User: The target is the NIF system FeS cluster assembly NifU C-terminal domain-containing protein from Candidatus Uhrbacteria.

Target sequence: MLQEEMLKKIEEALVKIRPLLAQDGGDIELLSFDPGTQMVTVRFLGACQGCPMAQFTLQRIIKTTIQESCPFVTDVILNP

Starting nanobody, numbered sequentially: QVQLQESGGGLVQAGGSLRLSCAASGRTDSLNSVAWFRQTPGKEREFVAAIQLRLGVTLYADSVKGRLTISRGNAKNTVSLQMNVLKPDDTAVYYCAASDSILLERMSYWGQGTQVTVSS

Here is the predicted structure of the unmutated complex.
Amino acid sequence: MLQEEMLKKIEEALVKIRPLLAQDGGDIELLSFDPGTQMVTVRFLGACQGCPMAQFTLQRIIKTTIQESCPFVTDVILNP
Amino acid sequence: QVQLQESGGGLVQAGGSLRLSCAASGRTDSLNSVAWFRQTPGKEREFVAAIQLRLGVTLYADSVKGRLTISRGNAKNTVSLQMNVLKPDDTAVYYCAASDSILLERMSYWGQGTQVTVSS
């Protein structure tokens, strides 16, 4: 699978999450995908950046949602 | 605007199972998350499990992972917590909580709690 196809699949997964984040006044940005580690890096935009419980909740939700359609993804990192 | 009612608590021997249920009524259409918390006397309430209603994503505290399962219940507007291989340390009052937010720090509605007691 080409890297461009992988990025498209990851972005499609994020589209599922964005409406829910918008209800909380937030958004999410795909920063990168590292094909060596197969890790996705994203940035959460919105209220409560840096809140420990929010980071835990968002990381788990984003990772689970991405991995459902993108099983090649090993982990998701939230970058400030 | 949203009322939550827990049920299914009780006394059970260690190693046993219980199934808790949380029924929501009122303005439930906007709810995005339902979670279970638990509290023992003299301690802070701790997170147990959550389900994001629109995404179907489940989250668990490390202390319960693999033993407890949160899911949608069979009845409309219900969420269940299946509790297996129960330990005395699981003894607590279990609270259902709900919110319009997908963030667990923003729980707006709380039930009255149901007692779970696990005997040795």

Reply: All structures and binding effects here are computed, not measured, and may be mistaken.

User: The binder's L59, in CDR2, rests against target R60. What happens to affinity with L59R?

Reply: Predicted affinity falls sharply, and no reliable bound structure emerges. A positive charge beside the target's own arginine probably causes repulsion where leucine offered nonpolar packing.

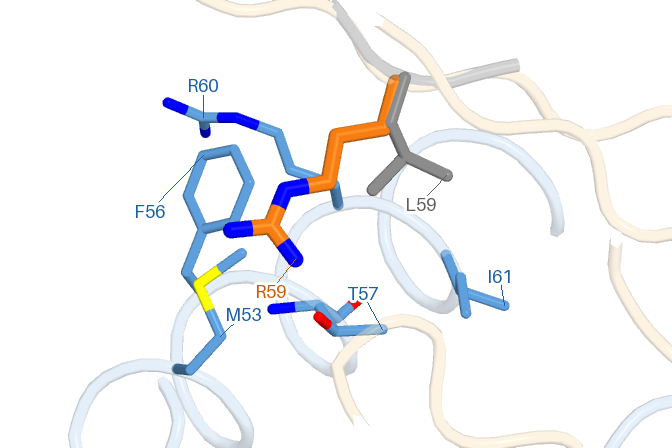
L59R laid onto the starting pose near target M53, F56, T57, R60 and I61, with the old side chain gray, the new one orange and target residues blue. Here and below, any dashes link polar atoms that lie close in one sampled model; some don't hold up in repeat predictions, and the text doesn't count them.

User: Q52, also in CDR2, only grazes target I61. Is Q52W an improvement on the incumbent?

Reply: No, it is predicted to be roughly equal. Tryptophan packs against target T57 and I61, and binder E105 gains contact with target A54, but binder N32 loses its hydrogen bond to target Q23. These changes may offset each other.

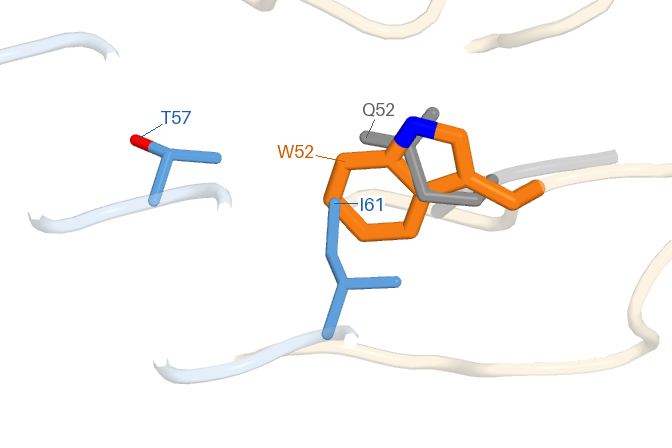
Q52W with target T57 and I61.

User: In CDR3, I102 lies against target L20, L21 and I61. Should I102T be avoided?

Reply: Yes, predicted binding drops steeply, and the mutant has no convincing placement. Threonine is smaller and more polar, so it likely covers this hydrophobic patch poorly.

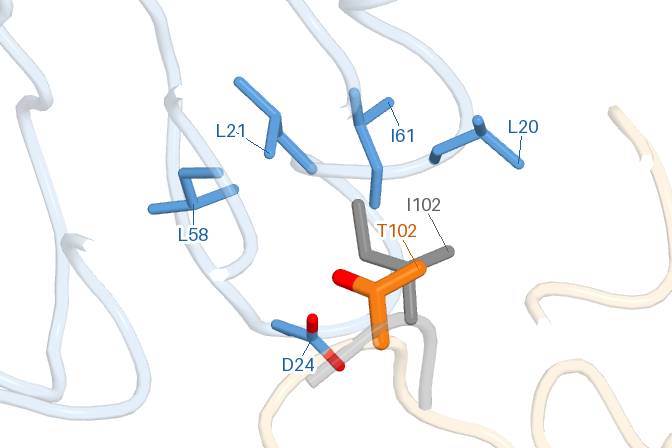
I102T with target L20, L21, D24, L58 and I61.

User: Nearby in CDR3, L104 contacts target M53. Would you expect L104G to loosen the binder's hold?

Reply: Yes, the modelled hold loosens greatly, leaving the bound arrangement uncertain. Glycine removes the side chain that meets the methionine and may also make the loop too flexible.

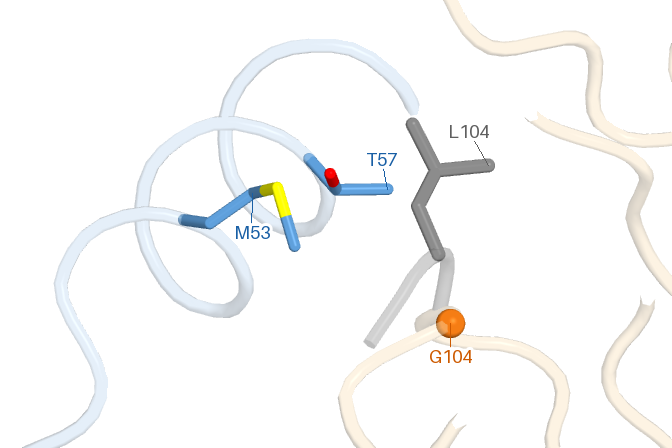
L104G with target M53 and T57.

User: L55, in CDR2, sits on target L20. Could L55E weaken the interaction?

Reply: Yes, it is predicted to weaken it severely, with no dependable complex. Replacing a snug leucine pairing with a carboxylate against a greasy surface is probably costly.

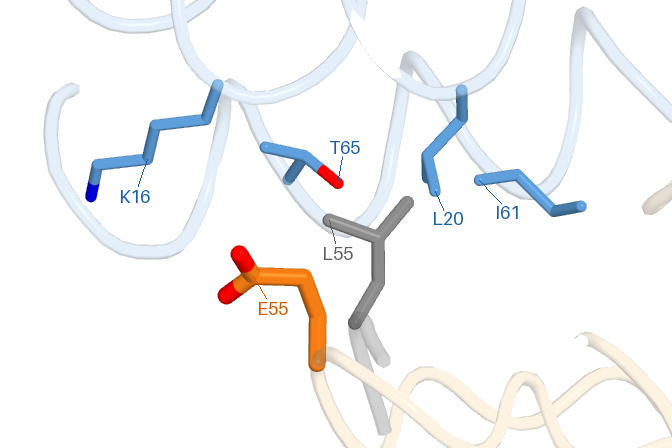
L55E with target K16, L20, I61 and T65.

User: Back at L59, which touches target R60, characterise the binding outcome of L59M.

Reply: Improved binding is predicted, and this mutant becomes the incumbent. Methionine keeps the contact with target R60 and adds F56 and T57. Its flexible, unbranched chain seems to follow the helix surface better than leucine, without arginine's charge.

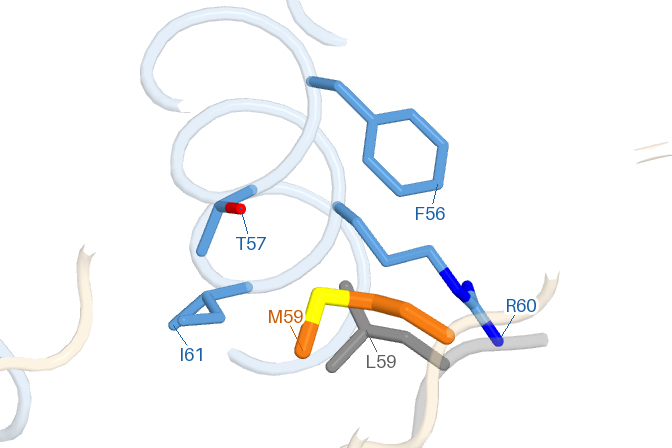
L59M with target F56, T57, R60 and I61.

User: What happens to affinity if L55, still against target L20, is changed through L55Y?

Reply: Computed affinity falls, and the mutant cannot be placed with confidence. Tyrosine may be too bulky or too polar at its tip. Together with the glutamate result, this suggests a preference for a medium-sized aliphatic side chain.

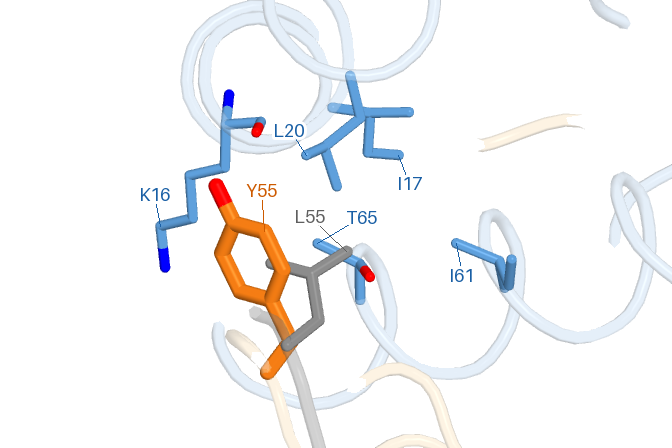
L55Y laid onto the incumbent's pose near target K16, I17, L20, I61 and T65.

User: L103, in CDR3, meets target C48, A54 and L58. Does L103F improve on the incumbent?

Reply: Yes, a large improvement is predicted, so L59M/L103F takes over. Phenylalanine keeps those contacts and reaches target D24 and F44, apparently filling a hollow that leucine only partly occupies. Elsewhere, binder Q52, E105 and R106 gain packing against target L20, P52 and C48 respectively, while E105 loses its hydrogen bond to the backbone of target A54.

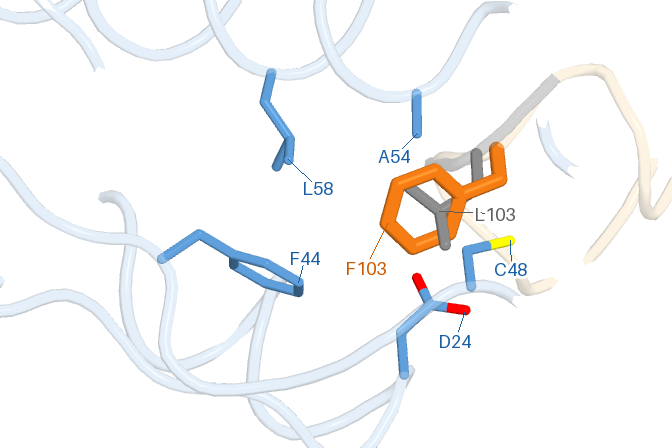
L103F with target D24, F44, C48, A54 and L58.

User: N32, in CDR1, hydrogen-bonds to target Q23. Should N32W be avoided?

Reply: Yes, predicted binding drops heavily, and no trustworthy structure results. The earlier Q52W mutant gives up that hydrogen bond without a net penalty, so crowding by the large ring is the likelier cause.

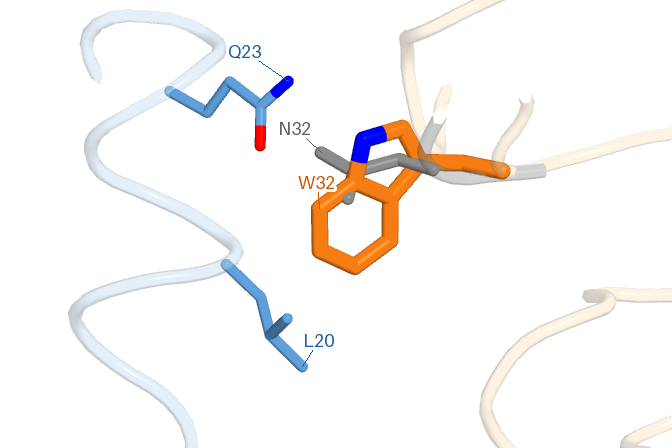
N32W with target L20 and Q23.

User: E105, in CDR3, lies along target C51, P52 and M53 and hydrogen-bonds to the M53 backbone. Would you expect E105K to loosen the hold?

Reply: Yes, it loosens drastically in the prediction, with no well-defined complex. Target M53 begins a helix, where exposed backbone NH groups suit a well-placed carboxylate. Lysine cannot accept their hydrogen bonds, and its charge probably suits that helix end poorly.

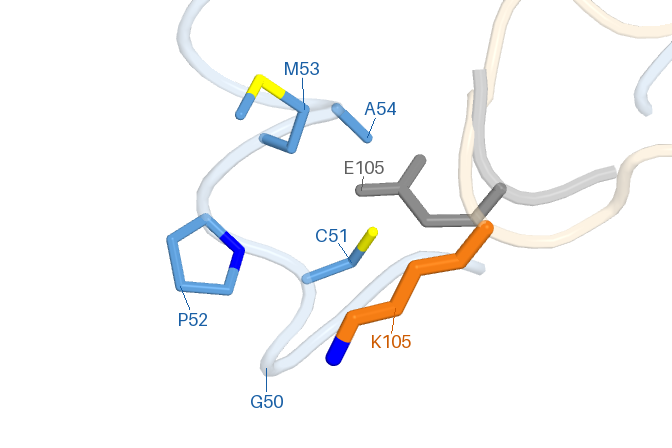
E105K with target G50, C51, P52, M53 and A54.

User: I102 now touches target L20 and I61, and its backbone hydrogen-bonds to target D24. Could I102K weaken the interaction?

Reply: Yes, a far weaker interaction is predicted, and the binder's position becomes unclear. Although target D24 is close, lysine would likely bury its charge among nonpolar residues. As with threonine, the patch appears to need a hydrophobic partner.

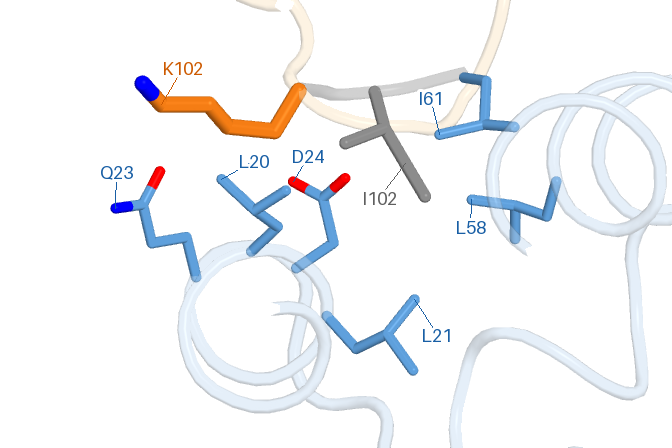
I102K with target L20, L21, Q23, D24, L58 and I61.

User: D100, in CDR3, just brushes target Q23. Characterise the outcome of D100G.

Reply: Predicted binding is essentially unchanged, and the incumbent stays. Glycine makes similarly faint contact with Q23, suggesting that the aspartate side chain contributes little.

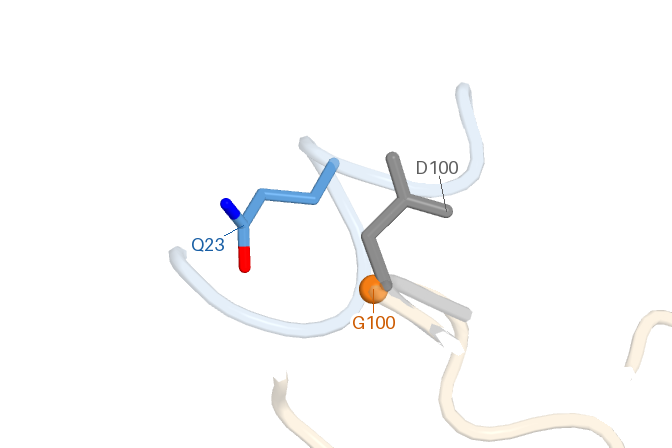
D100G with target Q23.

User: F103 nestles among target D24, F44, C48, A54 and L58. What happens to affinity with F103P?

Reply: Predicted affinity plummets, with no credible binding geometry. Proline lacks the reach of either phenylalanine or leucine, and its constrained backbone may distort CDR3.

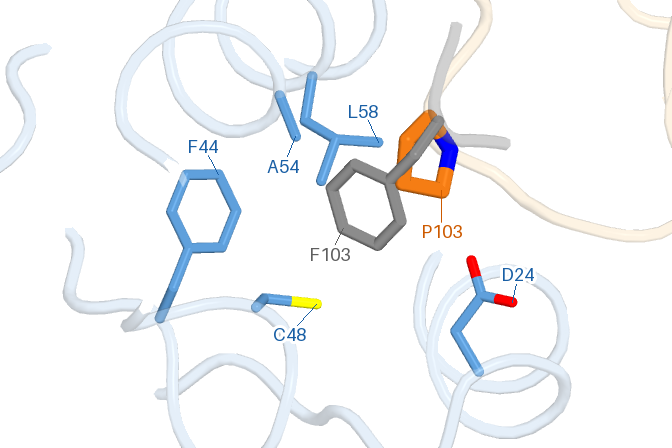
F103P with target D24, F44, C48, A54 and L58.

User: S30, in CDR1, hydrogen-bonds through its backbone to target Q23. Is S30Y an improvement?

Reply: No, the two are predicted to be about equal, so the mutation is not kept. Tyrosine only skims Q23, and the hydrogen bond is gone. This position seems peripheral enough to tolerate the change.

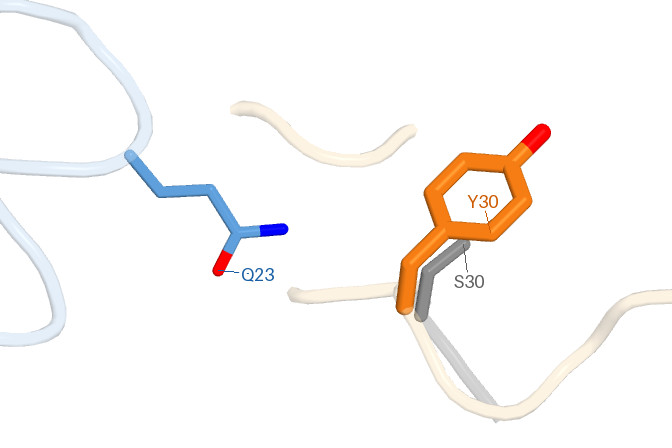
S30Y with target Q23.

User: In the incumbent, Q52 rests on target L20. Should Q52W be avoided in this background?

Reply: No, it boosts predicted binding, and Q52W/L59M/L103F becomes the incumbent. Tryptophan again covers target T57 and I61, and the backbone of binder D100 gains a hydrogen bond to target Q23. Binder N32 loses its bond to Q23, while binder F47 and M59 lose contact with target F56.

The contacts do not clearly explain why this mutation now helps. L59M, L103F or both may set the binder in a position that suits the ring, so a neutral mutation can be worth retesting after others are kept.

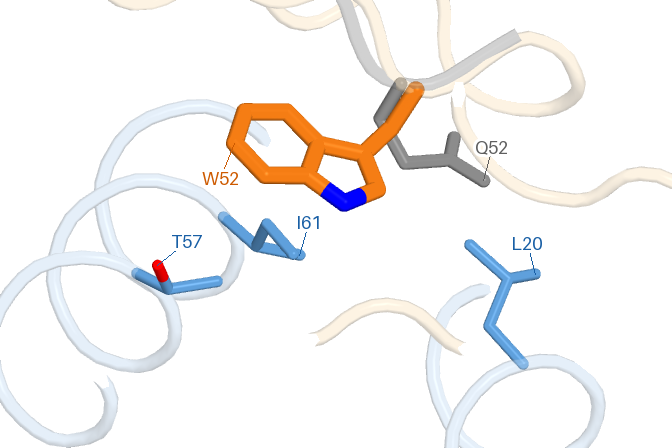
Q52W with target L20, T57 and I61.

User: E105 still lines target C51, P52 and M53, with its hydrogen bond to the M53 backbone. Would you expect E105D to loosen the hold?

Reply: Yes, the computed hold is much looser. Aspartate makes no stable contact with the target. Binder F47 and M59 also lose their packing against target M53 and T57 respectively, and binder T58 loses its backbone hydrogen bond to target R60. The charge is preserved, so the shorter side chain probably fails to reach the helix end.

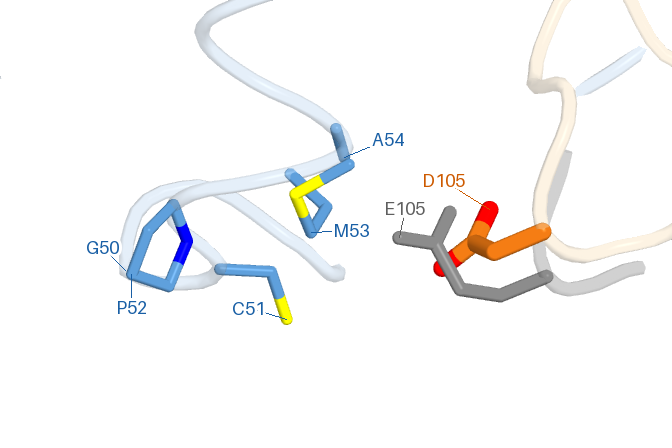
E105D with target G50, C51, P52, M53 and A54.

User: Which design comes out best overall?

Reply: Q52W/L59M/L103F, which is predicted to bind far better than the starting nanobody and has a confidently modelled interface.

Final sequence: QVQLQESGGGLVQAGGSLRLSCAASGRTDSLNSVAWFRQTPGKEREFVAAIWLRLGVTMYADSVKGRLTISRGNAKNTVSLQMNVLKPDDTAVYYCAASDSIFLERMSYWGQGTQVTVSS

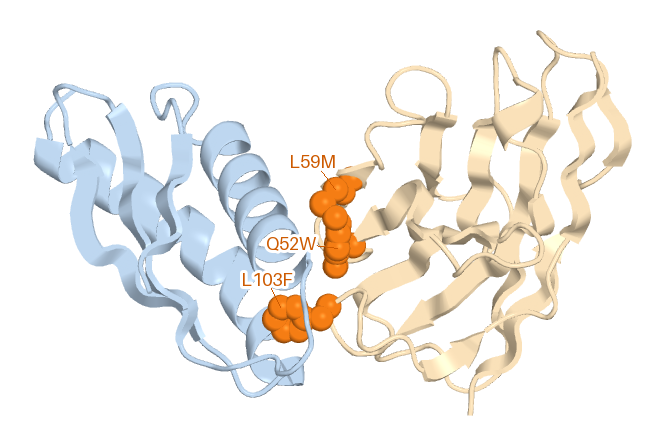
The whole final complex, with the target pale blue, the binder pale orange and side chains that differ from the start as orange spheres.

User: What does this target want from a binder?

Reply: The predictions favor a largely hydrophobic interface built from CDR3 and CDR2. In CDR3, they favor isoleucine at 102 against target L20 and I61, phenylalanine at 103 reaching target F44 and L58, and leucine at 104 on target M53. Position 105 appears to need both the charge and the length of glutamate to meet the target's M53 backbone. Binder S101 hydrogen-bonds to target D24 and binder R106 to the backbone of target Q49, though neither position is varied here.

In CDR2, they favor leucine at 55 on target L20, methionine at 59 along target T57 and R60 and, with the other retained mutations present, tryptophan at 52 over target T57 and I61.

Binder positions 30 and 100 look tolerant, on one substitution each. The predictions argue against charged or polar replacements at 55 and 102, arginine at 59, large rings at 32 and 55, proline at 103, glycine at 104, and shortening the side chain or reversing its charge at 105.